A binder for this site has to cover a largely nonpolar helical surface while accommodating the serines and charged side chains around it. Burying hydrocarbon is generally favorable, but burying a polar group without a partner has a cost. The target is a bacterial phosphomevalonate dehydratase small subunit-like domain-containing protein.

Target sequence: MRGPDRTGTFHLAGSAQGPALVLSQALSFWGGIDVETGDIIDHSHPNLGGNIAGKILVMPSGRGSSSSSSVLAEAIRRGTAPAGIILERPDPILAVGAIVAEFLYEISMPLVVCEISGIVSGDRIAIDLGEDAQAMVSKI

The starting design is a 78-residue minibinder that meets the target with three helices.

Starting sequence: MKTKYDIIEEALKIANKKLGLDKGPEYGSFEELMKDTDGVFEAFYSAVKNLGKDKEYLKDFLKELDEEYKKFKKKREQ

Structure prediction before any mutation:
């Protein structure tokens, strides 16, 4: 059995797997996502027209408004959120959204902070809980 | 007319302000917050209860939220 490609810190613990969607720049969930579909709708974003639903969303950081907490929580409720999110830098606003969604809807969408280099869109990625609640991130 | 989802959105804004998170990442304070994520739900719960007092259209939502709060409190008593 191979070990994980990298380990990170859970800001919301959970397990997920799916195809990676790697964004070259931060995406604001407020204004950048259609919560009903998961479509990227920010006309200024290089990934305009992509869809986040069910993906392992990989980006350097979150961006923008504190209202992104509610957009993420609503996307989780609707089933249009990523299967998991991997960030290079912490995003407290997305963390709040995931935490509240876990309490309200009993859906744990993992949010991981770790290195993101070497992950490309289309890679199949698994996020798993490791020892001491470390996030284990693997290409599968 | 406001819906429960509008109230959730407003409550999250209030909670984020209470937690100081709308000012951007202050790594020390965010790291401390992540060690005690119970404070996130407590801030949210308090905001929803305040916004929803005396609002009949939120009656069922507040009942559901009270049930989630009871589950949360039980986990703390272990």
């Amino acid at each position: 059995m191979r070990g994980p490609d990298r380990t990170g810190t859970f800001h919301l613990a959970g397990s997920a797997q799916g195809p990676a969607l790697v964004l070259s720049q931060a995406l604001s969930f407020w204004g950048g996502i259609d919560v009903e579909t998961g479509d990227i709708i920010d006309h200024s974003h290089p990934n305009l027209g992509g869809n986040i639903a069910g993906k392992i969303l990989v980006m350097p950081s979150g961006r923008g408004s504190s209202s992104s907490s509610s957009v993420l929580a609503e996307a989780i409720r609707r089933g249009t959120a990523p299967a998991g999110i991997i960030l290079e830098r912490p995003d407290p606003i997305l963390a709040v959204g995931a935490i509240v969604a876990e309490f309200l809807y009993e859906i744990s969408m993992p949010l991981v902070v770790c290195e993101i280099s070497g992950i490309v869109s289309g890679d199949r990625i698994a996020i798993d809980l490791g020892e001491d609640a470390q996030a284990m991130v693997s290409k599968i | 007319m406001k819906t429960k989802y509008d109230i959730i959105e407003e409550a999250l804004k209030i909670a984020n302000k209470k937690l100081g998170l709308d000012k951007g990442p202050e790594y020390g304070s965010f790291e401390e917050l992540m060690k005690d994520t119970d404070g996130v739900f407590e801030a949210f719960y308090s905001a929803v209860k305040n916004l929803g007092k005396d609002k009949e259209y939120l009656k069922d939502f507040l009942k559901e939220l009270d049930e989630e709060y009871k589950k949360f409190k039980k986990k703390r008593e272990q």

All structures here are computed, and the effect of each edit is inferred from how the predicted interface is rated, with nothing measured. Each step edits the parent, meaning the best design so far, and every edit is on the binder.

Computationally, the binder carrying Y5->K and F30->I binds far less favorably than the parent. In the parent, Y5 on helix 1 lies against target R77, and F30 on helix 2 covers target H11, P90 and P92. The variant cannot be placed reliably. Losing two aromatic faces is a plausible cause, though their shares cannot be separated.

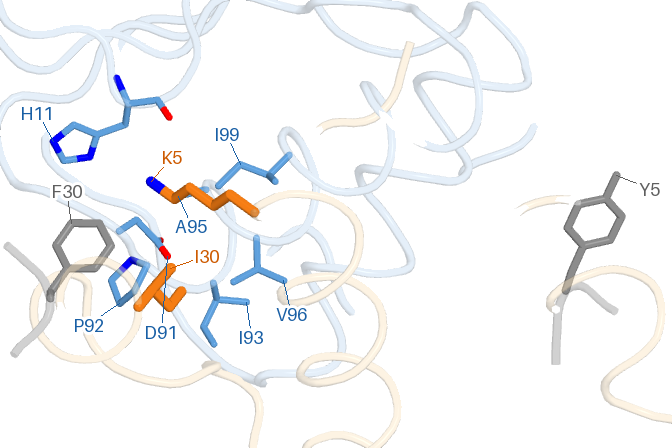
F30->I and Y5->K laid onto the parent's pose near target H11, P92 and I93, with old side chains gray, new ones orange and target residues blue. In every panel, a dashed line is a polar contact in that particular model; the text goes by what most predictions agree on, which may be fewer bonds.

With I8->L and E9->L in helix 1, predicted affinity falls sharply. The parent's I8 rests on target L104 and its E9 on target S70, while the variant has no dependable bound arrangement. One edit moves a side-chain branch and the other puts hydrocarbon beside a hydroxyl, so either shape or polarity could be responsible.

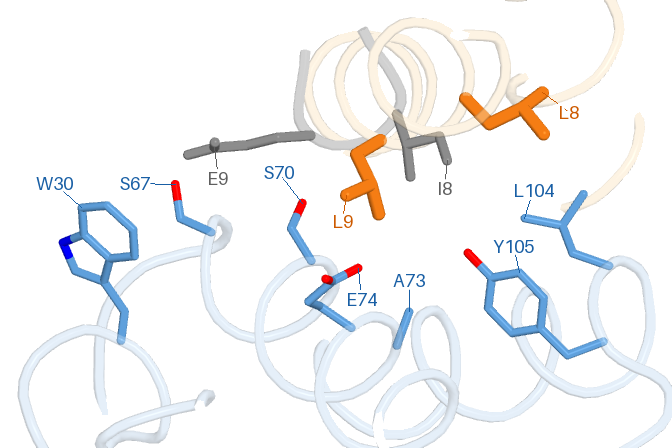
I8->L and E9->L, with target S70, E74, L104 and Y105.

Following E9->D and E68->H, the target is expected to be bound about as well as by the parent. The shorter D9 gains a hydrogen bond to target S70. On helix 3, H68 removes a negative charge near target E106, touches target F103 and E106, and hydrogen bonds to the backbone of target L104. These attractive contacts do not explain the flat result, and neither edit is kept.

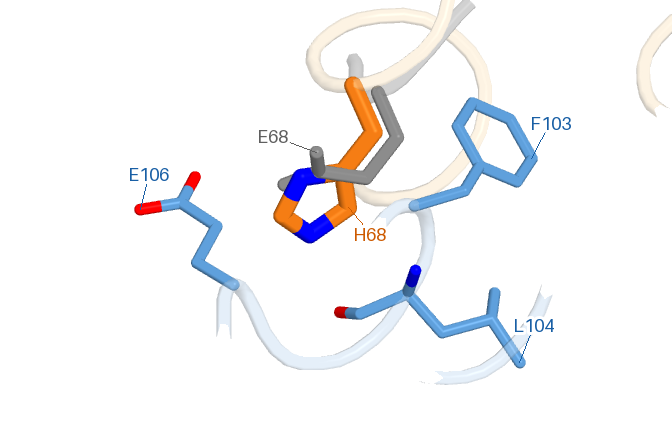
E68->H beside target F103, L104 and E106.

The pair E68->G and F72->P seems to hurt predicted binding badly. The parent's E68 sits near the like-charged target E106, and its F72 has no steady contact, so little direct attraction is at stake. Yet no trustworthy complex emerges. Glycine and proline both tend to destabilize helices, which suggests damage to helix 3 itself.

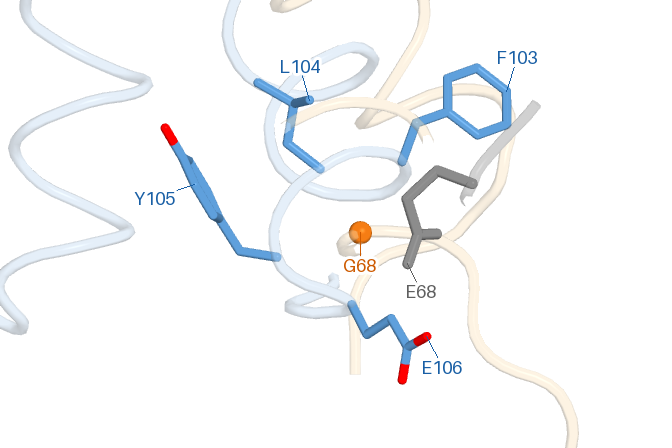
E68->G laid onto the parent's pose, near target F103, L104 and E106.

In the model, the binder carrying Y5->N and K13->R binds less favorably than the parent. N5 only grazes target E74 and R77, where tyrosine lies against the arginine. Binder K13 brushes target S67, and R13 holds no steady contact. The lost ring is a likely explanation, although this step does not isolate it.

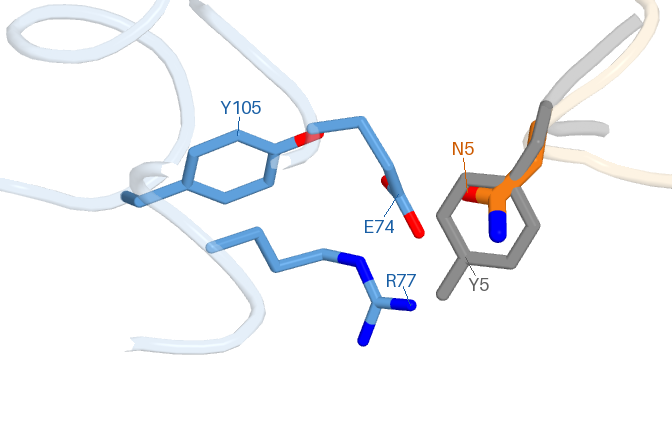
Y5->N with target E74, R77 and Y105.

With E9->K and N16->Q, computed affinity drops steeply. The parent's N16, on helix 1, hydrogen bonds to target S69 and the backbone of target S66, while its E9 touches target S70. The variant's placement is uncertain. Hydrogen bonds need precise geometry, so glutamine's extra methylene may misplace the amide, but the charge reversal could also contribute.

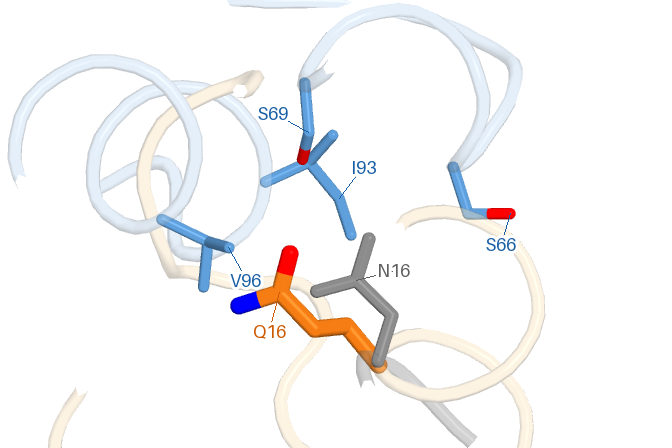
N16->Q laid onto the parent's pose, with target S66, S69 and I93.

Following Y5->E and D22->H, the target is predicted to be bound far more weakly than by the parent. Binder D22, in a loop, only skims target S66, and the variant yields no reliable contacts to inspect. Glutamate could in principle pair with target R77, but the result hints that opposite charge is no substitute for tyrosine's flat ring. The starting design remains the parent.

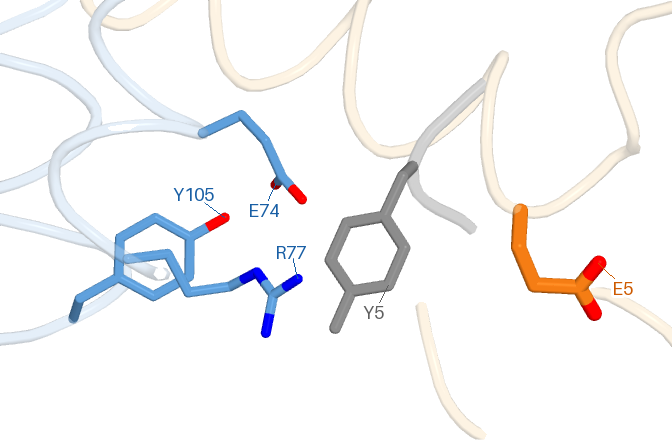
Y5->E laid onto the parent's pose, near target E74, R77 and Y105.

The pair F30->Q and E68->R seems to help predicted binding. Q30 gives up the ring's contacts with target H11, P90 and P92, instead touching target T9 and hydrogen bonding to the backbone of target F10. R68 lies along target F103 and L104 and replaces a likely repulsion from target E106 with a salt bridge. Binder Y27 and L33 gain contacts with target P92 and H11, respectively, while binder V40 loses target I99. Both edits enter the new parent.

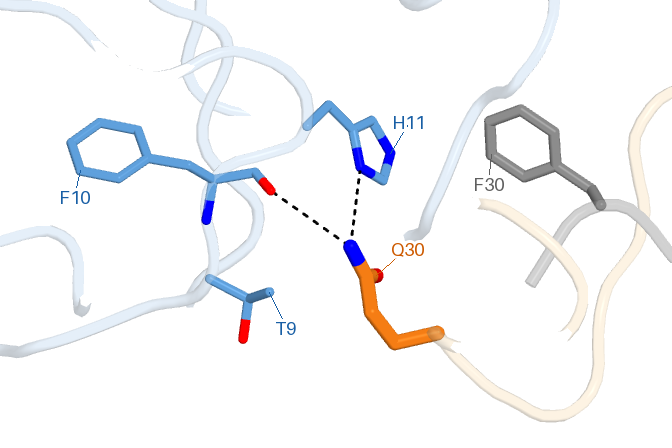
F30->Q with target T9, F10 and H11, the old binder laid onto the new pose.

Computationally, the binder carrying E9->H and Y45->F binds comparably to the parent. H9 adds a hydrogen bond to target S70, F45 on helix 2 settles against target F103, and binder M34 picks up target H11. As with D9, a bond to this serine comes with no clear gain, perhaps because it merely replaces one to water. The parent is unchanged.

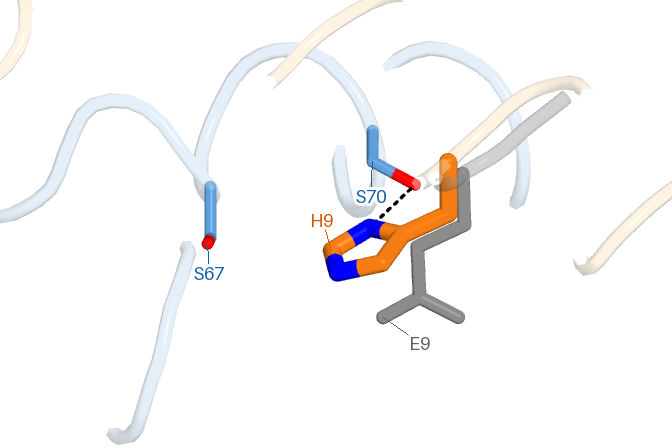
E9->H beside target S67 and S70.

With R68->Y alone, predicted affinity falls a long way. Tyrosine still touches target F103 and finds a hydrogen bond to target E102, but it loses target L104 and the salt bridge to target E106. A neutral ring apparently cannot replace a flexible chain that crosses nonpolar surface and ends in a positive charge.

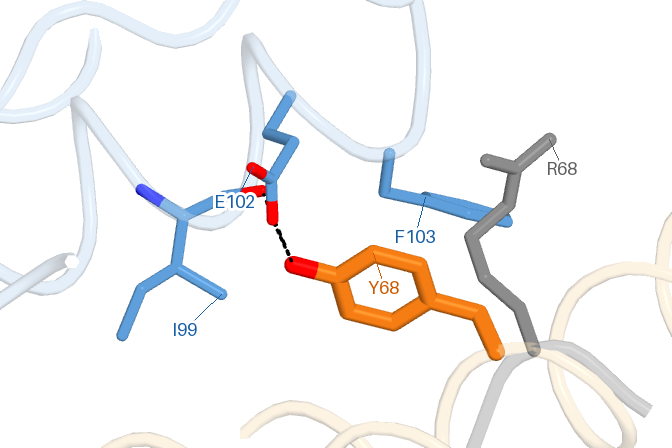
R68->Y with target I99, E102 and F103, the old binder laid onto the new pose.

Following I8->V, the target is expected to be bound about as well as by the parent. Valine is one carbon smaller but keeps both the branch near the backbone and the contact with target L104. That carbon appears dispensable, though the parent retains I8.

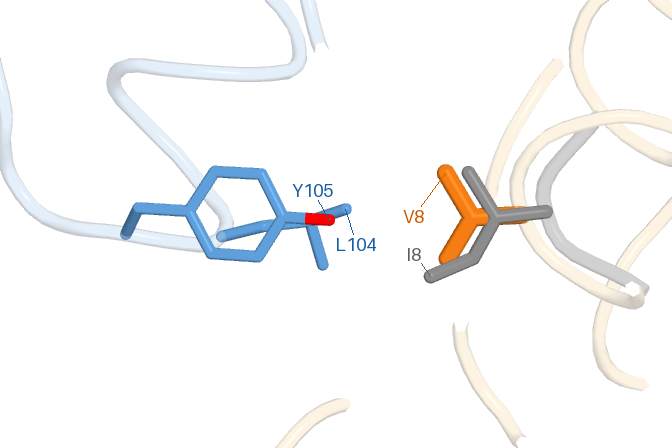
I8->V beside target L104 and Y105.

The pair L33->M and T37->I, on helix 2, seems to improve modelled binding. M33 keeps target H11 and P92 and also reaches target P90. I37 meets target P92 and V96 just as threonine does, but without a hydroxyl, and binder Y45 gains contact with target F103. A flexible chain and a more hydrophobic one plausibly suit this proline-rich patch. Both edits are carried forward.

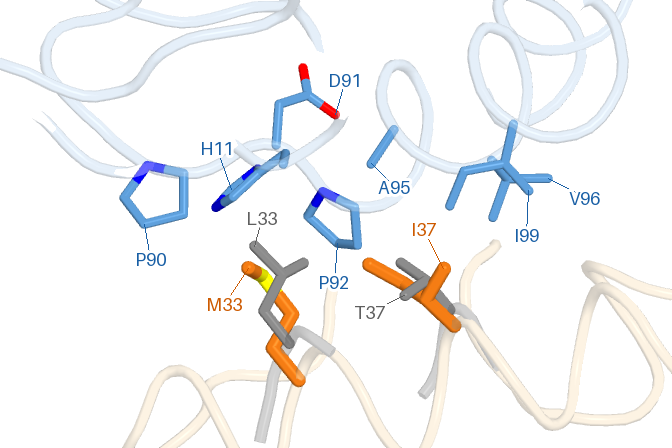
L33->M and T37->I with target H11, P90, P92 and V96.

In the prediction, the binder carrying L65->I binds comparably to the parent. Either isomer on helix 3 rests against target F103, although binder Y45 loses its contact with that ring in the variant. The position seems tolerant of a change in branching, and L65 stays.

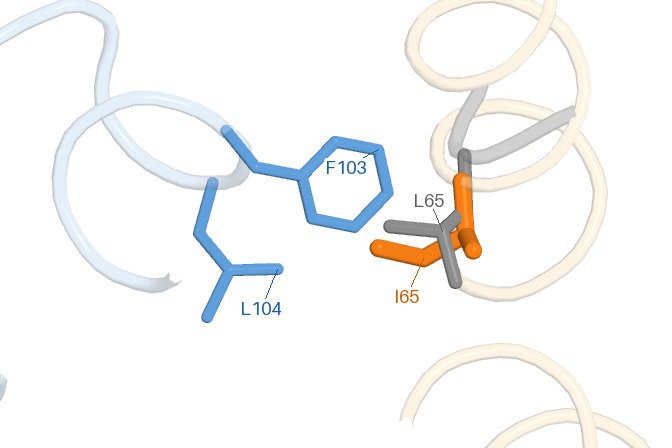
L65->I beside target F103 and L104.

With L65->E, computed affinity falls. Glutamate still touches target F103, but binder R68 loses its salt bridge to target E106. A carboxylate is probably costly against a nonpolar ring, and it may also compete for the nearby arginine. Together with the preceding step, this suggests that polarity matters more here than exact shape.

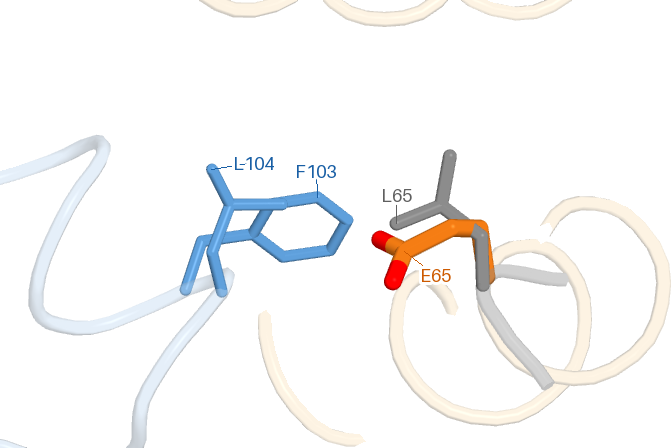
L65->E beside target F103 and L104.

Following R68->W and F72->I, the target is predicted to be bound much less well than by the parent. W68 keeps target F103 but cannot form the salt bridge to target E106. Binder F72, which in this parent covers target I99, E102 and F103, gives way to an isoleucine with no steady contact. Binder L12 also loses target V100, and binder F41 and F44 lose target F103, suggesting a wider loosening.

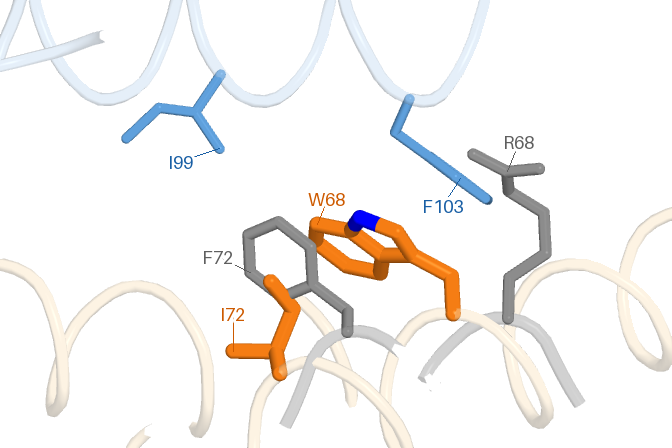
R68->W and F72->I with target I99 and F103, the old binder laid onto the new pose.

The pair F41->R and K71->Y seems to hurt predicted binding severely. The parent's F41, on helix 2, sits on target I99 and F103, whereas its K71, on helix 3, scarcely reaches target E106. The variant has no convincing placement. Forcing a charge into the hydrophobic center is the likelier cause, though the edits are not tested apart.

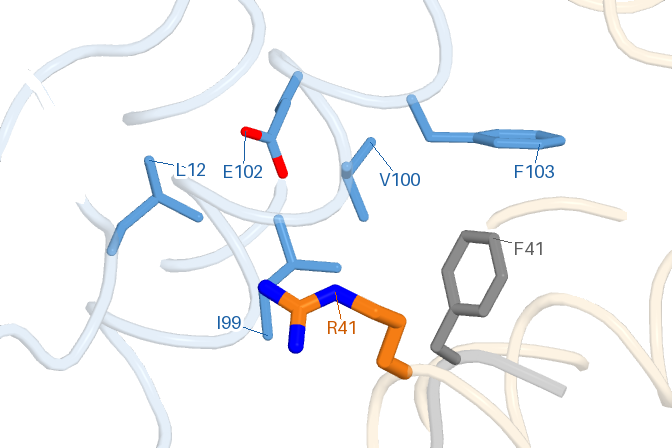
F41->R with target I99, V100, E102 and F103.

Computationally, the binder carrying Q30->F binds more favorably than the parent. Glutamine here touches only target T9, while the restored ring spans target T9, H11 and P90. Binder I37 gains target A95, and binder M33 lets go of target H11. Broader packing probably explains the gain, and the edit is kept. This also hints that E68->R drives the improvement it shares with F30->Q, although the surrounding residues now differ.

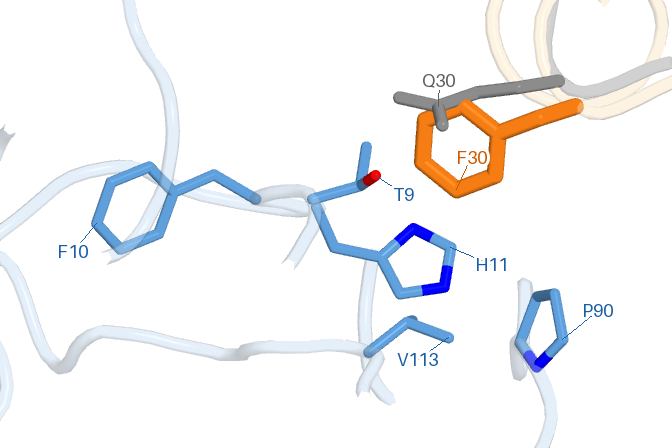
Q30->F with target T9, H11 and P90.

The best design overall carries L33->M, T37->I and E68->R, and it is predicted to bind far better than the start, with a confidently modelled interface.

Final sequence: MKTKYDIIEEALKIANKKLGLDKGPEYGSFEEMMKDIDGVFEAFYSAVKNLGKDKEYLKDFLKELDERYKKFKKKREQ

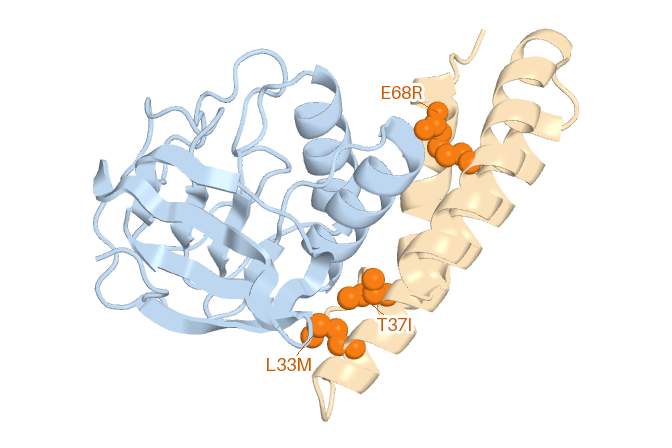
The final complex, with the target pale blue, the binder pale orange and the side chains that differ from the start as orange spheres.

The predictions favor a hydrophobic center over target I99, V100, F103 and L104, built from aromatic binder residues F41, F44 and F72 with help from Y45, Y69 and an aliphatic side chain at 65. Toward target H11, P90 and P92, they favor phenylalanine at binder position 30 and the nonpolar pair M33 and I37.

At the acidic edge, they favor arginine at binder position 68 facing target E106, with binder K71 and K75 adding salt bridges to target E106 and E102. On helix 1, the favored designs keep Y5 against target R77, isoleucine or valine at 8 against target L104, L12 against target V100, and N16 bonded to target S66 and S69, although the evidence for Y5 and N16 comes from paired edits.

The changes to avoid, by these predictions, are charges in the hydrophobic center, aromatic replacements for binder R68, and glycine and proline together in helix 3. An extra hydrogen bond at the rim is no assurance of stronger predicted binding.